Substitutions in a minibinder against cysteine dioxygenase type I

The starting design was a 79-residue helical minibinder, modelled against cysteine dioxygenase type I from Pseudonocardiaceae. Nothing here was made or assayed, so all structures and binding outcomes are predictions.

Target sequence: MLPVRHLRRLVDDIAKSPEIWLSAVRFDLDHRYCLRLRRDDQHEVWLICWDIGQDTLLHDHGGSVGAFAIARGALMEDFGTINSATLRTRRHPTGTAVGFGADYLHNLVNVGMDPTISIHAYSPPLRVMNFYCWLPTGTHHLRAIECDTPEPDTTLLEAQAATLHQP

Starting design: MSREERRNFREAVKEFAFKLFEYGNLSFEEFKELVDEAAKILKKPLLSEEELRKFYETYLENKDNLIQFARYVVSYIAR

Predicted complex (target, then binder):
Amino acid sequence: MLPVRHLRRLVDDIAKSPEIWLSAVRFDLDHRYCLRLRRDDQHEVWLICWDIGQDTLLHDHGGSVGAFAIARGALMEDFGTINSATLRTRRHPTGTAVGFGADYLHNLVNVGMDPTISIHAYSPPLRVMNFYCWLPTGTHHLRAIECDTPEPDTTLLEAQAATLHQP
Amino acid sequence: MSREERRNFREAVKEFAFKLFEYGNLSFEEFKELVDEAAKILKKPLLSEEELRKFYETYLENKDNLIQFARYVVSYIAR
Repeated sequence: MLPVRHLRRLVDDIAKSPEIWLSAVRFDLDHRYCLRLRRDDQHEVWLICWDIGQDTLLHDHGGSVGAFAIARGALMEDFGTINSATLRTRRHPTGTAVGFGADYLHNLVNVGMDPTISIHAYSPPLRVMNFYCWLPTGTHHLRAIECDTPEPDTTLLEAQAATLHQP
Repeated sequence: MSREERRNFREAVKEFAFKLFEYGNLSFEEFKELVDEAAKILKKPLLSEEELRKFYETYLENKDNLIQFARYVVSYIAR
């Protein structure tokens, strides 16, 4: 497992080097486009392309540490830890780089008027993501999904979350 | 949920979360305007004043997690 500070510097450097990722930029209509740029036994790096309004569910990274950087556009984030009762909101403009530990809980959304491009790293490479639903009564674990991509199919989880939402 | 319904859901969450974040401390009437806009994006009935008042109370208690709050409200409307 690589240090968080190393991953943060790595994604920041890659985000500021468009020759590495610009020709690979793609957008899908139904979900984020995710392309793995690098992988070894200790880490992986992903290019993620966000059309307007594309997002994630609230999740962690199954014990991996990580980082992300905004190469173009901006993302809005709710974040906290799996042991915290509260989440906070922040916005990440182009040039932001964020590192996070194994207990980080967050979701991201492109709320802008333009597409967003971000660079993400995980150490070790992703194996599992846990998904959660936030309610005023607290954050509720929905399911662990075994995955080797940051964009697993969450369709059933969205339906499960919908049954929990009521005033 | 159809492809169009998923896009509308994402649009409603995006617009609502963004405006909650940018506008800061909303009055009830300003909050109602944003919730009504979300219902229109979803092509769903407007919420009653009773429902709006309950969500407004939750808003006042949860101003630090606006994306999740926005999804919570929009999910209710989208049912």

The binder's first helix ran past target Asp30, Gly53 and Val111 to Met76. Its fourth helix and the preceding loop lay against target strands, hydrogen bonding to Asp78, Arg88 and Thr89 and resting on Trp134. Each variant was built on, and compared with, the best design so far, called the incumbent.

1. Glu11Leu was expected to be a stronger binder than the start. Neither side chain touched the target steadily, although neighbouring binder Arg10 gained contacts with target Leu29, Gly53 and Gln54. The benefit may have been indirect, since leucine suits a helix and removes a charge. This variant became the incumbent.

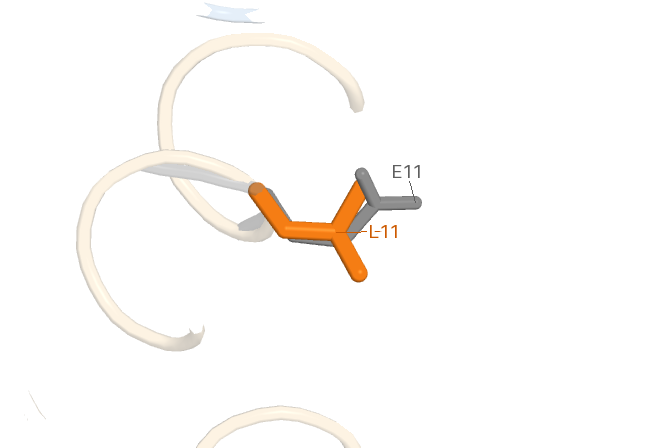
Glu11Leu, with no target residue near enough to draw; close-ups show the old side chain in gray, the new in orange and target residues in blue. Dashes in these pictures mark polar contacts in a single prediction; some don't hold up in repeat predictions, and the text doesn't count them.

2. Leu66Met + Tyr76Phe left predicted binding about the same, and the incumbent stayed. In the fourth helix, methionine kept leucine's packing and backbone hydrogen bond with target Thr89, though not the bond to Asp78. Phenylalanine met target Pro167 as tyrosine had, suggesting little role for the hydroxyl.

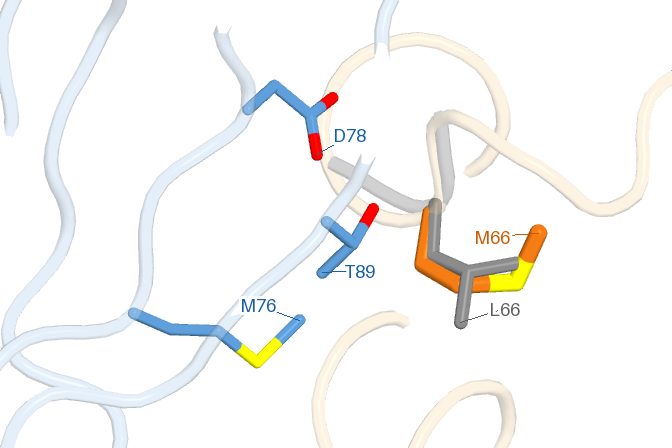
Leu66Met with target Met76, Asp78 and Thr89.

3. Leu66Pro was expected to be a weaker binder and was dropped. Proline lay against target Met76 and Thr89, but the backbone hydrogen bonds to Asp78 and Thr89 disappeared, as did binder Asp64's bond to target Arg88. Proline lacks an amide hydrogen and restricts the backbone, which probably disturbed this network.

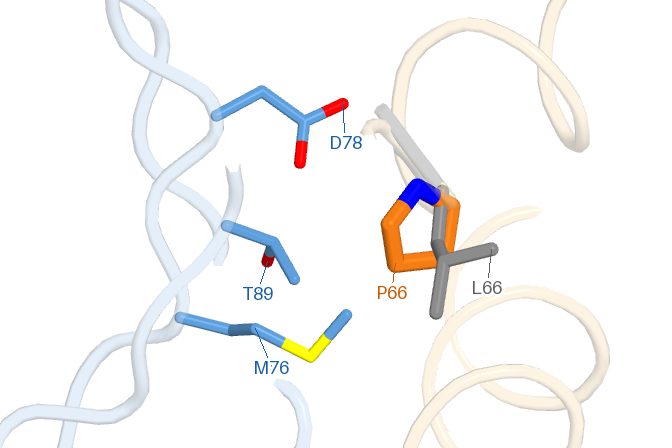
Leu66Pro with target Met76, Asp78 and Thr89.

4. Asn65Tyr also gave what was expected to be a weaker binder, and it was set aside. Both loop residues touched target Leu87 and Trp134, so the contacts offered no clear explanation. A bulky ring may have suited the loop less well.

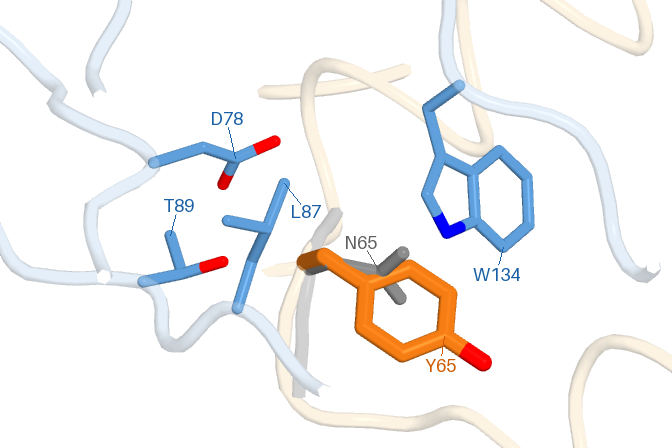
Asn65Tyr with target Asp78, Leu87, Thr89 and Trp134.

5. With Lys14His + Arg71Met, the design was expected to be a much weaker binder and was discarded. In the first helix, histidine kept lysine's hydrogen bond to the target Val111 backbone but lost the one to Gly112 and the contact with Ile52. In the fourth, uncharged methionine gave up arginine's salt bridge to target Asp55 and hydrogen bond to Asn107. Either change could have been responsible.

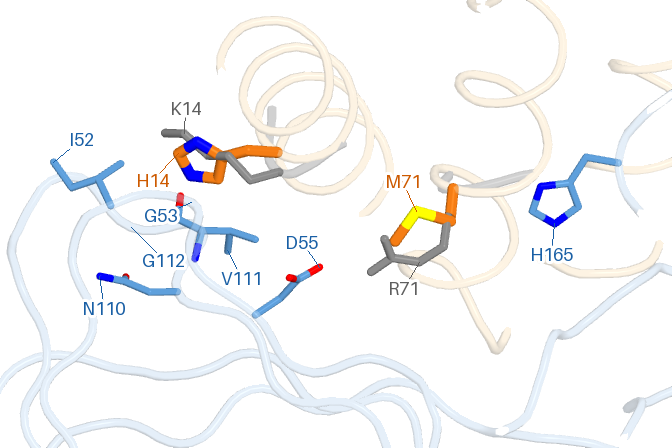
Lys14His + Arg71Met with target residues including Ile52, Asp55, Val111 and Gly112.

6. Phe21Tyr + Asp36Asn was expected to be a stronger binder. Tyrosine kept the first helix's ring against target Met76, Thr89 and Arg91, lost Arg90 and formed no new hydrogen bond. Position 36, in the second helix, had no lasting target contact either way. The contacts neither explained the gain nor singled out one substitution. Both joined Glu11Leu in the new incumbent.

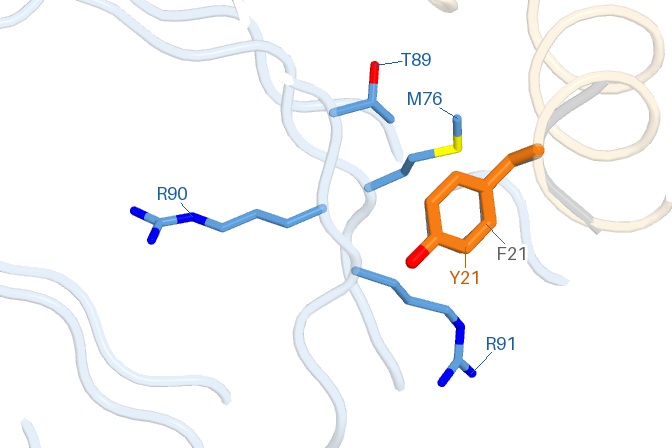
Phe21Tyr with target Met76, Thr89, Arg90 and Arg91.

7. Asn65Lys + Leu66Pro was rejected, as it was expected to be a much weaker binder. Lysine retained the contacts with target Leu87 and Trp134. Proline again removed position 66's backbone hydrogen bonds, and binder Asp64 lost bonds to target Arg88 and Thr89. This echoed variant 3, though lysine may have added to the cost.

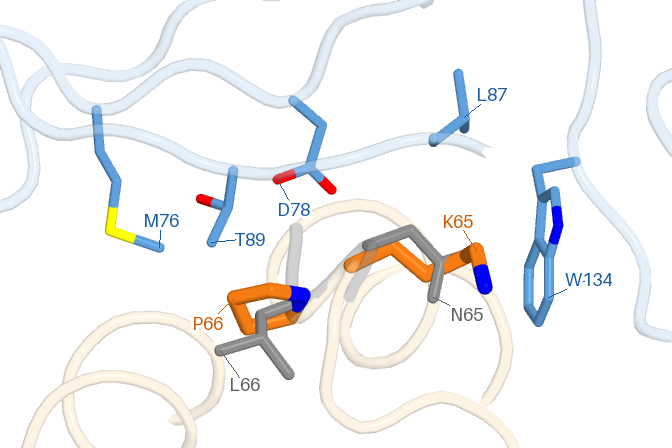
Asn65Lys + Leu66Pro with target Asp78, Leu87, Thr89 and Trp134.

8. Phe69Val + Arg71Trp was likewise expected to be a much weaker binder and went no further. Valine still reached target Trp134 from the fourth helix. Tryptophan touched target Leu57 and hydrogen bonded to Asp55, but the salt bridge and the Asn107 bond were gone. Losing the charge plausibly hurt, as might shrinking position 69.

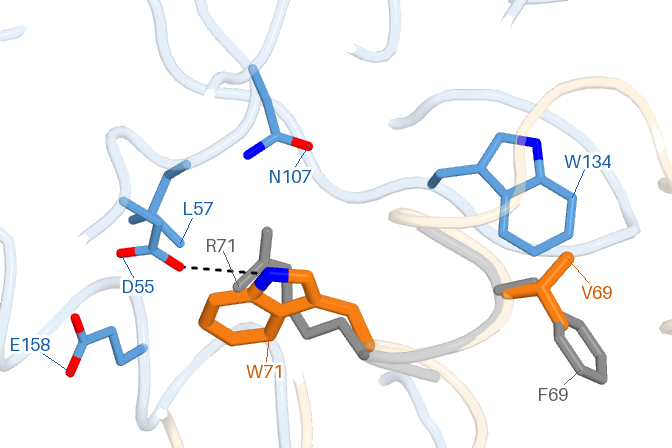
Phe69Val + Arg71Trp with target Asp55, Leu57, Asn107 and Trp134.

9. Lys14Glu + Phe69Tyr produced what was expected to be a weaker binder, leaving the incumbent in place. Tyrosine preserved the contact with target Trp134. Glutamate, unable to donate hydrogen bonds to backbone carbonyls, lost the links to target Val111 and Gly112, along with the Ile52 contact. That made it the likelier cause, though it was not isolated.

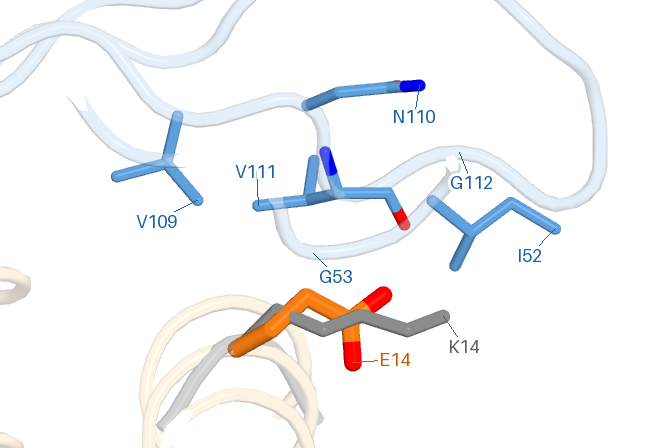
Lys14Glu with target Ile52, Gly53, Val111 and Gly112.

10. Lys14Leu alone was expected to be a much weaker binder and was not kept. Leucine still touched target Gly53 and Val111 but lost Ile52 and both hydrogen bonds, while binder Phe18 came away from Val111. The site apparently needed lysine's reach and terminal amine, beyond nonpolar contact.

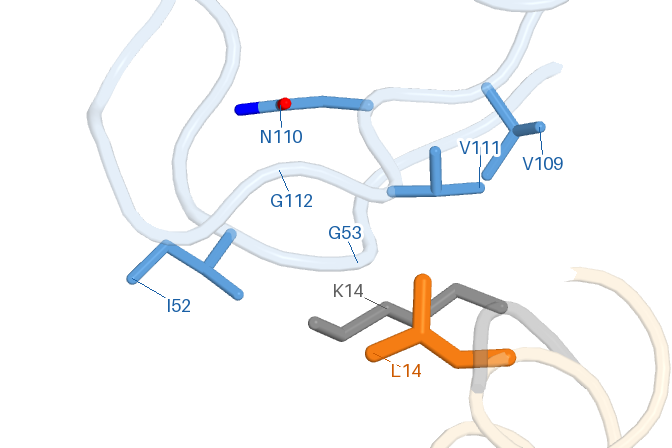
Lys14Leu with target Ile52, Gly53, Val111 and Gly112.

11. Asn62His made no clear difference to expected binding and was not adopted. The loop histidine stayed on target Trp134 and also reached Pro136, an extra contact that evidently added little.

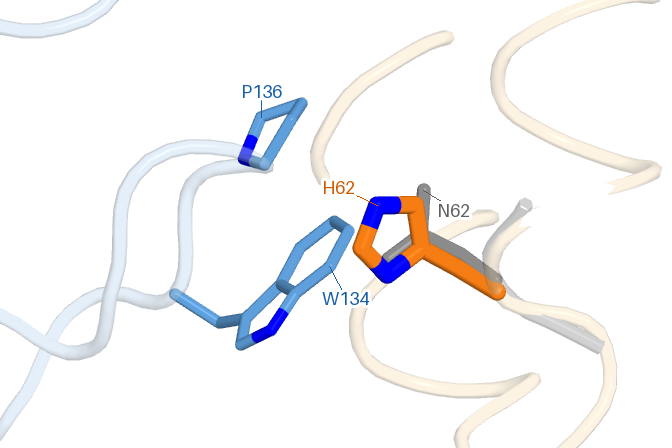
Asn62His with target Trp134 and Pro136.

12. Arg10Thr + Asn65Thr was expected to bind about as well as the incumbent, which remained. Thr10 lost arginine's hydrogen bonds to the target Leu29 and Asp30 backbone, keeping only a Gly53 contact. Thr65 retained its packing and added a hydrogen bond to the target Leu87 backbone. The effects may have cancelled, or both may have been small.

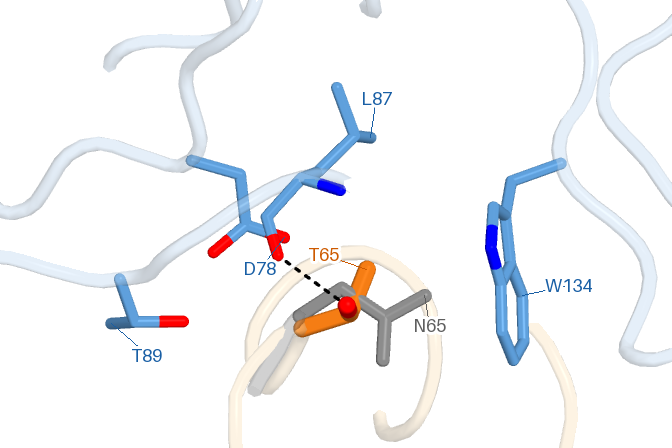
Asn65Thr with target Asp78, Leu87, Thr89 and Trp134.

13. Arg10Glu left expected binding essentially unchanged and was not carried forward. Glutamate merely grazed target Gly53, giving up arginine's hydrogen bonds and its contact with Gln54. Since even charge reversal was tolerated, those contacts probably contributed little and were unlikely to explain variant 1.

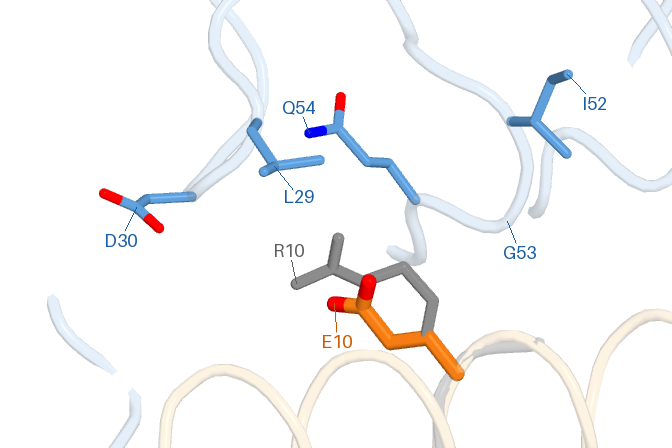
Arg10Glu with target Leu29, Asp30, Gly53 and Gln54.

14. For Lys14Glu + Leu66Phe, the expectation was a much weaker binder, and the incumbent stood. Glutamate again lost the hydrogen bonds to target Val111 and Gly112. Phenylalanine kept leucine's contacts, although binder Asp64 lost its bond to target Arg88. The larger drop than in variant 9 suggested that the partner substitution also mattered.

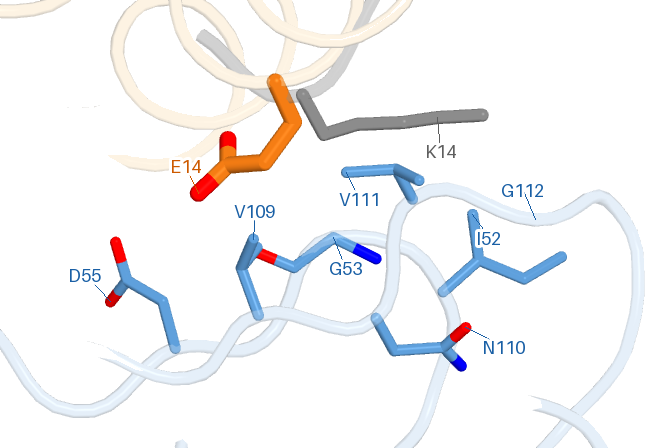
Lys14Glu with target Ile52, Gly53, Val111 and Gly112.

15. Gln68Met + Phe69Met was expected to be a much weaker binder and was discarded. Met68 still lay against target Leu58, Asp78 and Trp134, but lacked glutamine's side-chain hydrogen bonds to Asp78 and Asn107. Met69 hardly reached Trp134, and binder Arg71 lost its Asn107 bond. The polar network probably mattered, though the two substitutions were not separated.

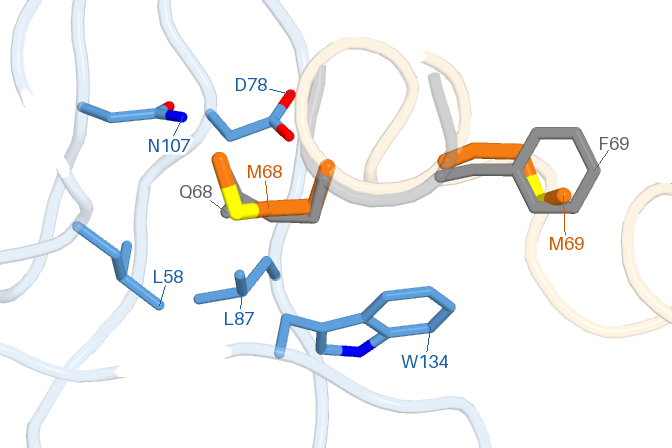
Gln68Met + Phe69Met with target Leu58, Asp78, Asn107 and Trp134.

16. Arg71Gln was expected to be a weaker binder and was not retained. A neutral hydrogen bond replaced the salt bridge to target Asp55, and both this position and binder Gln68 lost their bonds to Asn107. Together with variants 5 and 8, this pointed to a need for arginine's charge and multiple donors.

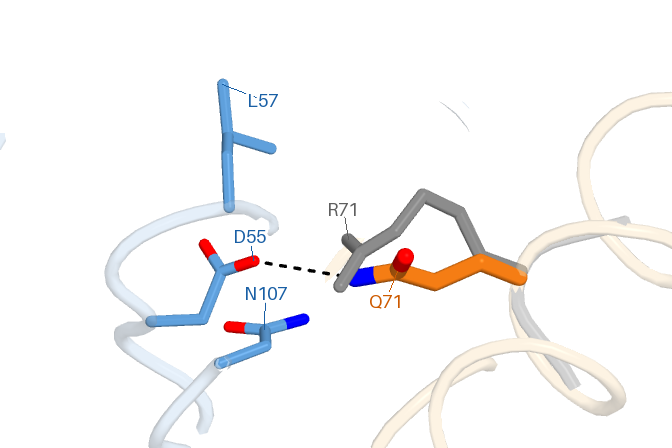
Arg71Gln with target Asp55, Leu57 and Asn107.

The best design overall was variant 6, carrying Glu11Leu + Phe21Tyr + Asp36Asn. It was expected to be a much stronger binder than the start, and its interface was predicted with confidence.

Final design: MSREERRNFRLAVKEFAFKLYEYGNLSFEEFKELVNEAAKILKKPLLSEEELRKFYETYLENKDNLIQFARYVVSYIAR

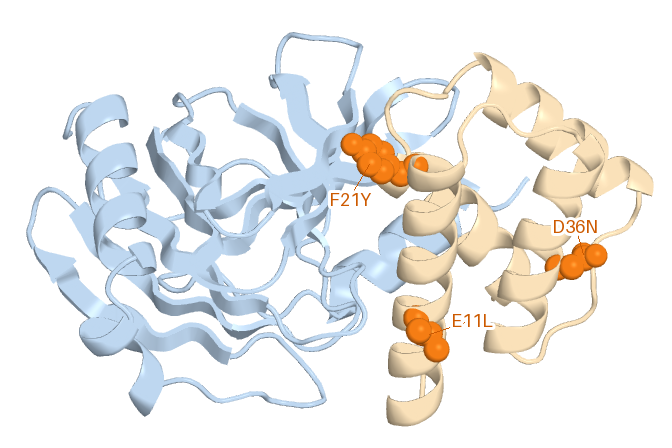
The final complex, with the target pale blue, the binder pale orange and side chains that differ from the start as orange spheres.

For this target, the predictions favored long, positively charged donors at two binder positions: Lys14 for the backbone of target Val111 and Gly112, and Arg71 for target Asp55 and Asn107. They also favored an undisturbed backbone across binder residues 64 to 68, bonding to target Asp78, Arg88 and Thr89. Evidence from paired substitutions supported a polar amide at 68 and an aromatic ring at 69, against target Trp134. Leucine at 11 was preferred, as were tyrosine at 21 and asparagine at 36 together, for reasons the contacts left unclear. Positions 10 and 62 tolerated the changes tried. The predictions argued against proline at 66, tyrosine at 65, and giving up the positive charge at 14 or 71.